A nanobody against the ribosomal processing protease Prp

The binder covered a patch of the ribosomal processing cysteine protease Prp, from unclassified Eubacteriales, where a helix runs alongside the exposed edge of a β-sheet. All structures and binding effects described here were computed, and none was measured.

Target sequence: MTYVSFKISNGYIIGFDISGHSTAYADDIEGKLVCAAVSSAAYMAANTLTEILKAEADIHIDDARMKFMLKSDPHICQVCLEGFKLHLSQLANQYKNNLKVITEVL

Starting nanobody: EVQLVESGGGLVQAGGSLRLSCAASGSTSTIITRRWYRQAPGKQRELVASIGFLAPPTYVDSVKGRFTISRDNAENTLYLQMNSLKPEDTAVYYCWDRLLGRGGRSYWGQGTQVTVSS

Folding the sequences together gives this model.
Amino acid sequence: MTYVSFKISNGYIIGFDISGHSTAYADDIEGKLVCAAVSSAAYMAANTLTEILKAEADIHIDDARMKFMLKSDPHICQVCLEGFKLHLSQLANQYKNNLKVITEVL
Amino acid sequence: EVQLVESGGGLVQAGGSLRLSCAASGSTSTIITRRWYRQAPGKQRELVASIGFLAPPTYVDSVKGRFTISRDNAENTLYLQMNSLKPEDTAVYYCWDRLLGRGGRSYWGQGTQVTVSS
Repeated sequence: MTYVSFKISNGYIIGFDISGHSTAYADDIEGKLVCAAVSSAAYMAANTLTEILKAEADIHIDDARMKFMLKSDPHICQVCLEGFKLHLSQLANQYKNNLKVITEVL
Repeated sequence: EVQLVESGGGLVQAGGSLRLSCAASGSTSTIITRRWYRQAPGKQRELVASIGFLAPPTYVDSVKGRFTISRDNAENTLYLQMNSLKPEDTAVYYCWDRLLGRGGRSYWGQGTQVTVSS
């Protein structure tokens, strides 16, 4: 099961936390597809935010985890982050046994 | 920048085991992919094993079931456990990391020699 938590502060998405990959060890084709799709989307979002929009962020990528937290004004980042949240929310609805997306107000 | 230093190579008899280590230092928090490659004399460098952040490890067929890639996040160290070694596993083994952003920049270690005698 892959878990994604979008972090909200003052009405803005300010970060996200992705964890889990244990469901990808079996002959679970859907689990492997979800892991690849989430990873690819997360890399695109992080690159857009930091390399294109030049936002400052703390990024920590580890075994079965990626944590991304903005350090600069989140306003210019919302189009990208809302698109990312929408994309993963729709993916989670299609793959309910493999992906869960939540929102956490800080 | 990331700096990679391999260790743990050496001479071992066929059927034996070795554990390679790759210590990473520098800007390591955005490493997205880590791999082991090997190059035997007169041959092209080949991928041996790869590990990302969500997907399970992958291996070249010739080492599957014998080699295990793993990482220690607290030490920023990549490992290759090599069991049931064969003479055809003799090569220089290289650690390789790819970072998020910065044009997809990747880094190589200097390599460690593994020699498997019959």

Residues are numbered sequentially along each chain, not by an antibody scheme. The binder's CDR1 lay along the target strand at Ile59 and Ile61, CDR2 reached between that strand and the helix bearing Cys35 to Tyr43, and CDR3 met target Tyr43, Asn47 and Glu51. Every mutation was in the binder, and each mutant was compared with the parent, the best design up to then.

1. In p.Pro56Asp + p.Arg102Gly + p.Ser106Thr, only Arg102 had held a steady contact, a backbone hydrogen bond to target Glu51. The mutant was predicted to stick far better than the starting design and became the parent. Asp56 formed a salt bridge with target Lys32, Gly102 only brushed Glu51, and Thr106 made no lasting contact. Binder Leu54 also gained a backbone hydrogen bond to target Asp63. The new charge pair is a plausible explanation, but it was not isolated.

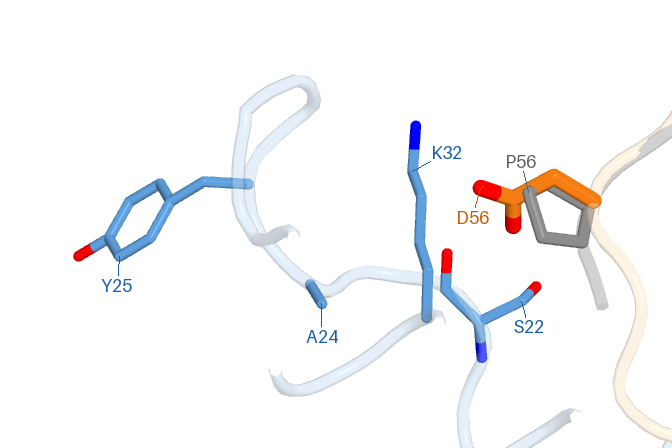
The p.Pro56Asp site near target Tyr25 and Lys32, with the old side chain gray, the new one orange and target residues blue. In every panel, a dashed line is a polar contact in that particular model; only those that persist from model to model count as bonds in the text.

2. p.Phe53Asp replaced a CDR2 ring nestled among target Ile18, Ser39, Tyr43, Ile61, Ala64, Arg65 and Met66. It left the predicted hold on the target far looser, and the binder could no longer be placed reliably. A small carboxylate would presumably underfill this largely nonpolar pocket and be costly to strip of water.

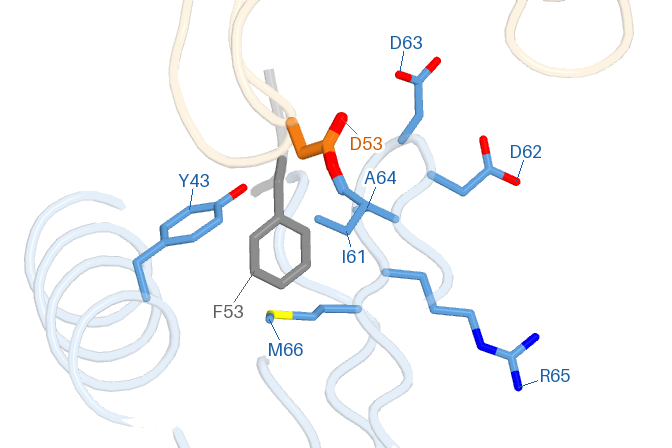
p.Phe53Asp among target Tyr43, Ile61, Ala64 and Met66.

3. In p.Ser29Arg + p.Gly52Lys + p.Leu54Arg, Ser29 had hydrogen-bonded to the backbone of target Ile59 and Ile61, Gly52 had grazed Asp63, and Leu54 had touched Gly20, Cys35 and Val38. The result was weaker predicted binding. Arg29 leaned on target His60 but lost the Ile59 bond, and Lys52 found no steady partner. Arg54 reached target Thr2 while giving up Val38 and the backbone bond to Asp63, so the new contacts apparently did not repay the old.

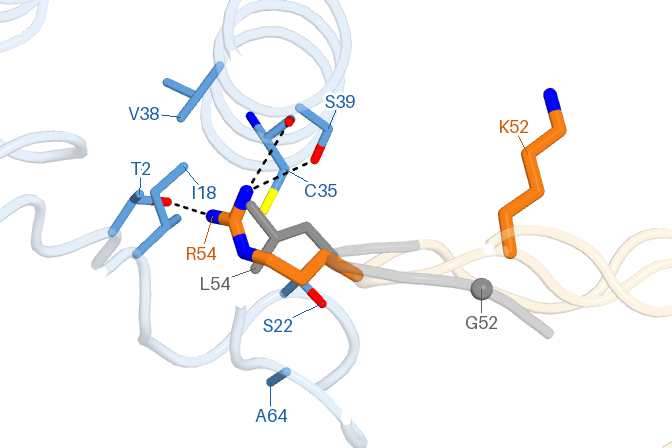
p.Leu54Arg and p.Gly52Lys with target Thr2, Ile18, Cys35 and Val38.

4. p.Ile32Tyr + p.Gly52Asp + p.Leu100His changed the glycine beside target Asp63 and two aliphatic residues resting against target Tyr43 and Ile61, with Leu100 also touching Asn47. Predicted affinity fell sharply. Yet all three made hydrogen bonds to the target: Tyr32 to Tyr43, Asp52 to Ser39 and Tyr43, and His100 to Asn47 and Thr50. CDR1 meanwhile lost its hold on target Ile59, suggesting that the polar bonds came at the expense of fit.

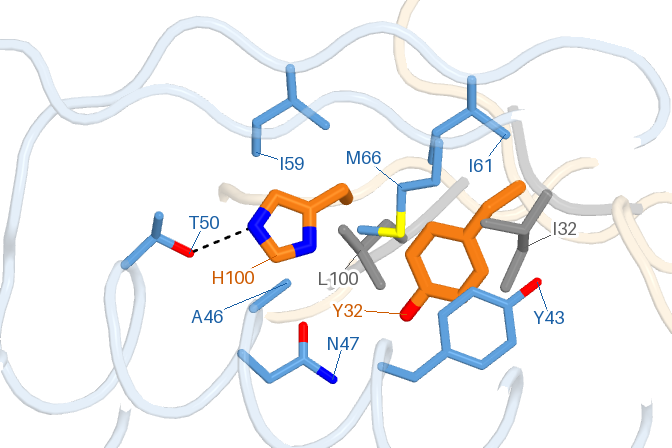
p.Leu100His and p.Ile32Tyr with target Tyr43, Asn47, Thr50 and Ile61.

5. p.Ser29Tyr + p.Thr30His + p.Asp56Ala altered the two residues at target Ile59 and the partner of target Lys32. Interaction was predicted to be strongly disfavoured. His30 still touched Ile59, but Tyr29 merely skimmed the strand without either hydrogen bond, and Ala56 could form no salt bridge. Either loss could have mattered.

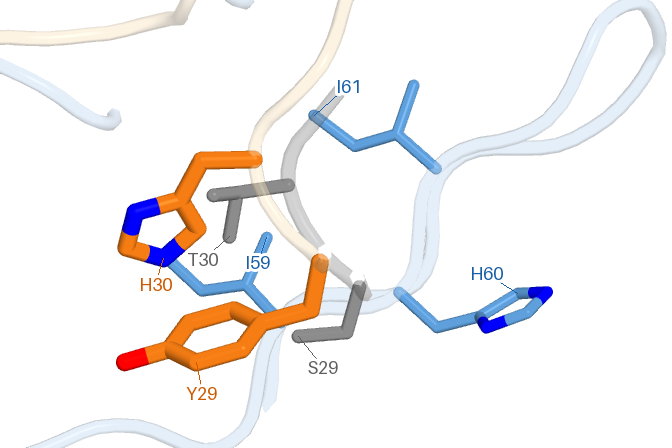
p.Ser29Tyr and p.Thr30His beside target Ile59, His60 and Ile61.

6. p.Leu54Asn alone tested the leucine lying against target Gly20, Cys35 and Val38. This mutant was predicted to stick far worse than the parent. Asn54 kept only Cys35, and the backbone bond to target Asp63 disappeared. Asparagine is close to leucine in size, so the site probably needs a nonpolar surface as well as volume.

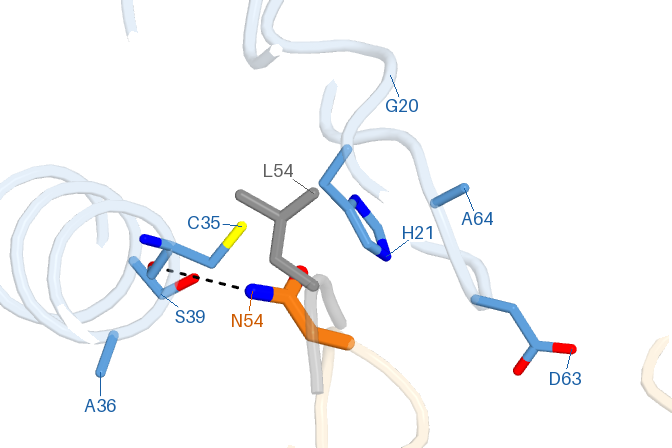
p.Leu54Asn near target Gly20, Cys35, Ser39 and Asp63.

7. p.Ser29Arg, now by itself, removed the hydroxyl that bonded to the backbone of target Ile59. The modelled hold became much looser. Arg29 kept the backbone pairing with target Ile61, but the Ile59 bond went, as did the bond from binder Leu54 to target Asp63. A short hydroxyl seems to suit this strand edge. The contacts do not explain why mutant 3, which included this mutation, suffered less.

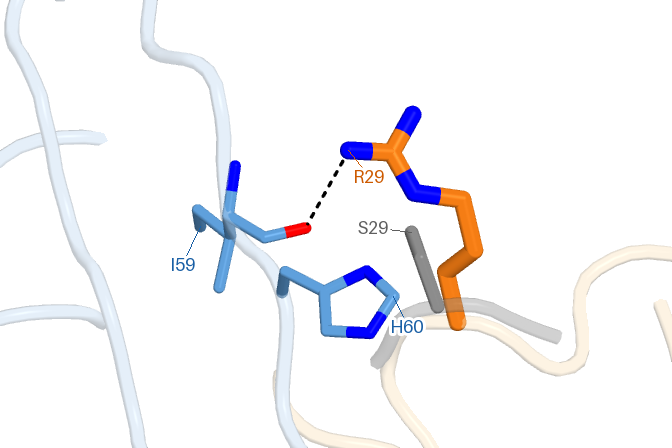
p.Ser29Arg beside target Ile59 and His60.

8. In p.Thr30Asn + p.Ile51Tyr + p.Phe53Ile, the old residues had respectively touched target Ile59, grazed Asp63 and filled the pocket beside Tyr43. The combination produced far weaker predicted binding, with no dependable docking arrangement. Isoleucine is hydrophobic but lacks the reach and flat face of phenylalanine, a likely liability, though the other mutations may have contributed.

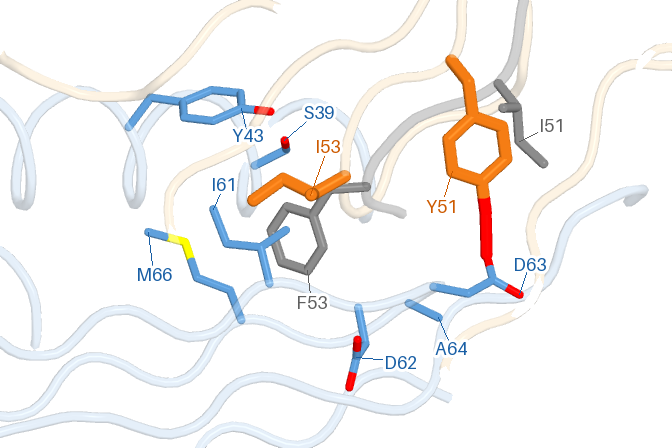
p.Phe53Ile and p.Ile51Tyr with target Tyr43, Ile61, Asp63 and Met66.

9. p.Ile32Ser + p.Phe53Val + p.Leu100Thr shrank three side chains that all contacted target Tyr43 and Ile61. Computed affinity dropped steeply, and the model settled on no convincing complex. Together these mutations probably removed too much of the nonpolar cover over those two residues.

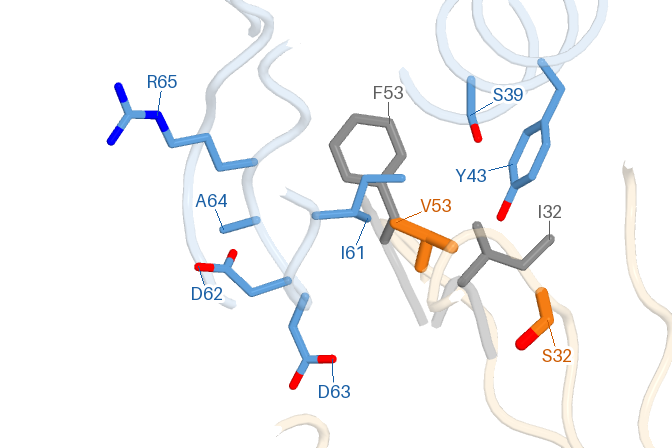
p.Phe53Val and p.Ile32Ser with target Ser39, Tyr43 and Ile61.

10. p.Ile51Arg changed a CDR2 residue that had only glancing contact with target Asp63. Interaction was predicted to be disfavoured. Arg51 did form a salt bridge with Asp63, but binder Leu54 lost its backbone bond to that residue, and binder Asp56 lost its bridge to target Lys32. The new charge pair seems to have disturbed better contacts along the loop.

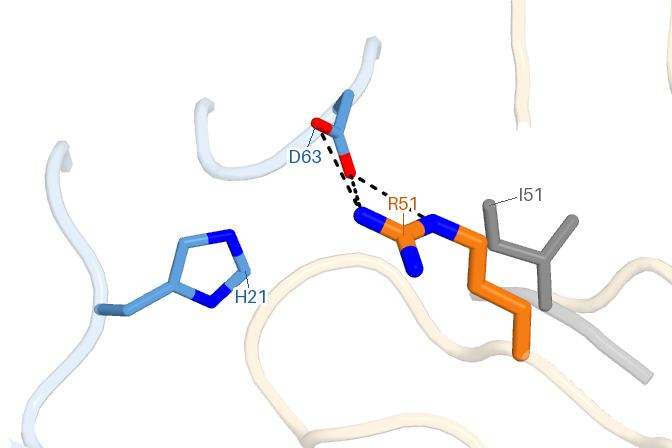
p.Ile51Arg near target His21 and Asp63.

11. p.Ser29Asn + p.Phe53Asn + p.Leu54Gln put amides in place of the serine on the target strand and the two hydrophobic residues between strand and helix. The mutant was predicted to stick far less well, and its position on the target was uncertain. This agreed with the earlier single polar substitutions at 53 and 54.

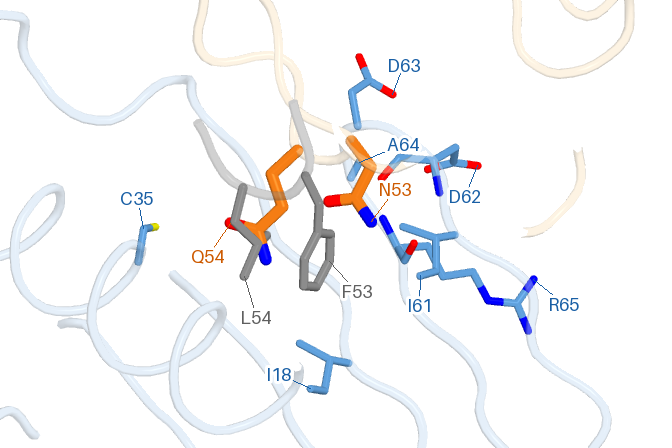
p.Phe53Asn and p.Leu54Gln, laid onto the parent's pose, with target Ile18, Cys35, Ile61 and Ala64.

12. p.Ser29His + p.Leu54Met + p.Asp56Ala changed the binder's partners for target Ile59, Val38 and Lys32. The predicted grip loosened greatly, and no trustworthy pose emerged. Methionine is a mild replacement for leucine, but it could not be judged with the serine hydroxyl and the aspartate charge also gone.

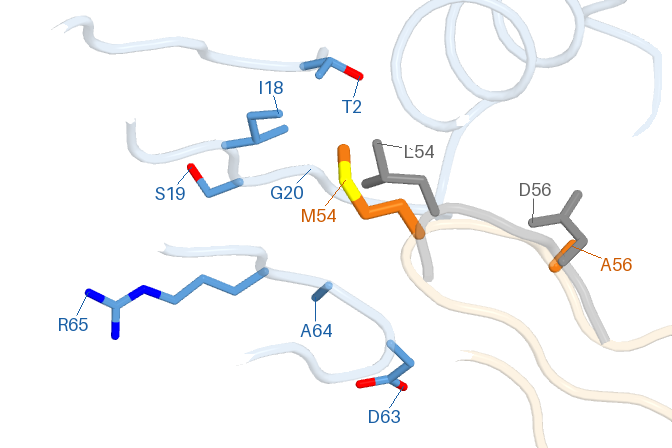
p.Leu54Met and p.Asp56Ala, laid onto the parent's pose, with target Thr2, Ile18, Gly20 and Asp63.

13. In p.Leu54Tyr + p.Asp56Glu + p.Leu100Ser, the leucines had lain against target Cys35 and Tyr43 respectively, and the aspartate had paired with Lys32. Much weaker binding was predicted, without a reliable placement. Glutamate preserved the charge, so crowding at 54 or lost nonpolar contact at 100 seemed likelier causes, although its extra length was not tested alone.

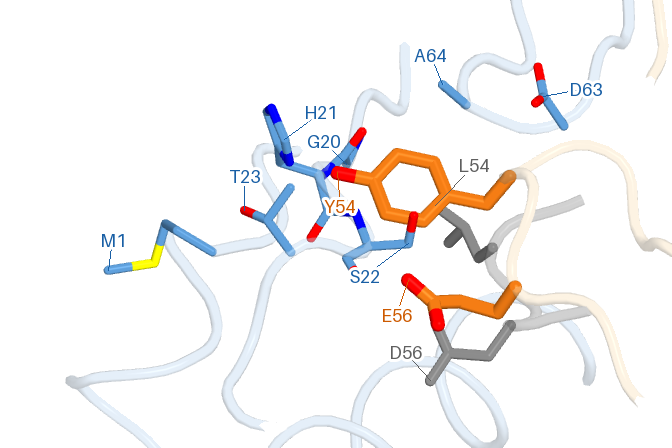
p.Leu54Tyr and p.Asp56Glu, laid onto the parent's pose, with target Gly20, His21, Ser22 and Asp63.

14. p.Gly52Ala added a methyl group just before Phe53, where the glycine had scarcely met target Asp63. It improved predicted affinity, and this mutant became the parent. Ala52 still only grazed Asp63 and binder Leu100 lost touch with target Asn47, so the contacts do not explain the gain. Alanine allows fewer backbone conformations than glycine and may have steadied CDR2.

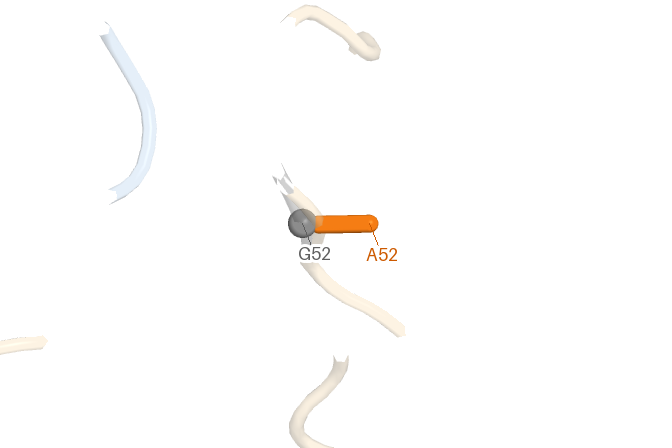
p.Gly52Ala, with no target residue close enough to be drawn.

15. In p.Ser29Tyr + p.Leu54Asn + p.Gly101Lys, Ser29 had bonded to the target strand, Leu54 now lay against Cys35, Val38 and Ser39, and the Gly101 backbone had bonded to Asn47. The prediction strongly disfavoured this mutant. Tyr29 lost target Ile59, Asn54 lost Val38 and Ser39, and Lys101 only brushed Asn47 and Glu51. The bridge to target Lys32 also vanished. Since p.Leu54Asn had been damaging alone, the lysine's share was unclear.

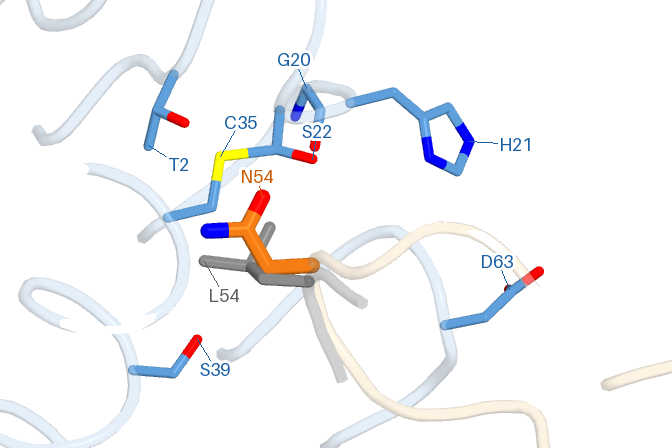
p.Leu54Asn with target Gly20, Cys35, Ser39 and Asp63.

16. p.Ile32Val + p.Phe53Leu + p.Gly102Arg trimmed two residues touching target Tyr43 and Ile61 and restored the arginine near Glu51. The mutant was predicted to stick far worse than the parent. Both Val32 and Leu53 lost target Ile61, and Leu53 also lost Ile18 and Ala64. Arg102 formed a salt bridge with Glu51 but sat near the like charge of target Lys54. That bridge apparently could not offset the thinner hydrophobic core.

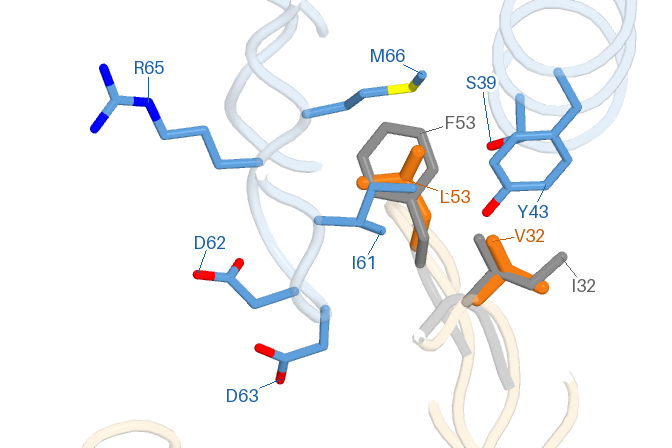
p.Phe53Leu and p.Ile32Val with target Ser39, Tyr43, Ile61 and Met66.

17. p.Ile51Thr + p.Ala52Gly + p.Leu54Ile changed two residues at the fringe of target Asp63 and the leucine against Cys35, Val38 and Ser39. The computed hold was far looser, with no credible bound arrangement. Reverting to glycine presumably surrendered the earlier gain, and a β-branched isoleucine may fit poorly at 54, but neither effect was separated from that of the threonine.

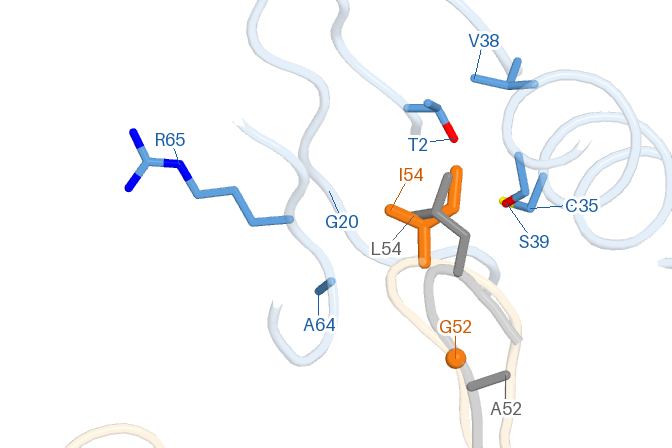
p.Leu54Ile and p.Ala52Gly with target Cys35, Val38 and Ser39.

18. In p.Asp56Thr + p.Leu100Gln + p.Gly102Thr, Asp56 had paired with target Lys32, Leu100 had covered Tyr43, Ile59 and Ile61, and Gly102 had grazed Glu51. Predicted binding was much weaker, and the binder's placement was unresolved. Losing a charge pair on one flank and a nonpolar contact on the other could account for it.

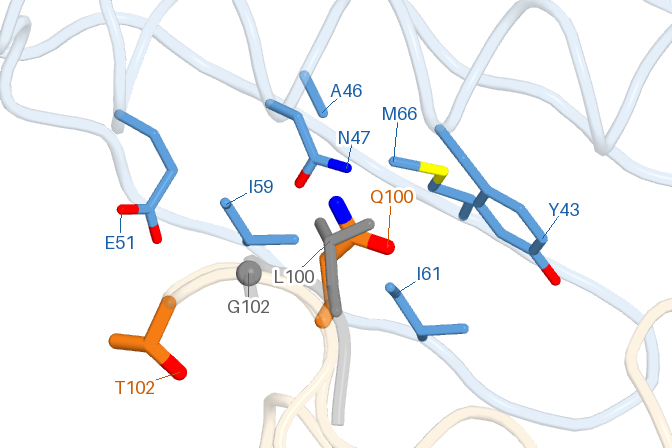
p.Leu100Gln and p.Gly102Thr, laid onto the parent's pose, with target Tyr43, Asn47, Glu51 and Ile61.

19. p.Pro57Ile replaced a CDR2 proline that had no steady contact with the target. Predicted affinity declined greatly. Ile57 made only a passing contact with target Lys32, which does not explain the loss. Proline restricts the backbone and may have held the preceding loop in shape.

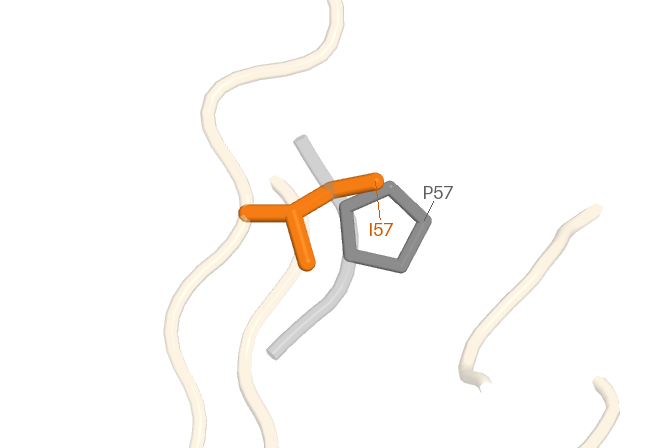
p.Pro57Ile, with no target residue close enough to be drawn.

The best design overall was mutant 14, carrying p.Gly52Ala + p.Pro56Asp + p.Arg102Gly + p.Ser106Thr. Its interface was confidently modelled, and it was predicted to bind far better than the starting nanobody.

Final sequence: EVQLVESGGGLVQAGGSLRLSCAASGSTSTIITRRWYRQAPGKQRELVASIAFLADPTYVDSVKGRFTISRDNAENTLYLQMNSLKPEDTAVYYCWDRLLGGGGRTYWGQGTQVTVSS

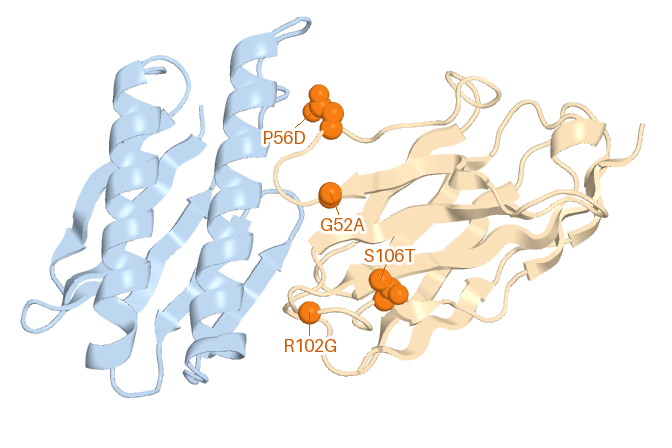
The final complex, with the target pale blue, the binder pale orange and the side chains that differ from the start as orange spheres.

The predictions favoured a hydrophobic centre on the binder: Phe53 in the pocket lined by target Tyr43, Ile61 and Met66, Leu54 against Cys35 and Val38, and Ile32 and Leu100 over Tyr43 and Ile61. The evidence was firmest for 53 and 54, since 32 and 100 were changed only in combinations. Around that centre, they favoured a small hydroxyl at binder position 29 for the target's strand edge and, less directly, an aspartate at 56 facing target Lys32. Binder Ala52 and Pro57 were preferred despite making little contact, probably for loop shape.

The changes to avoid, on these predictions, were polar or smaller residues in the centre, bulky ones at 29, and new hydrogen bonds or salt bridges that came at the cost of the existing fit.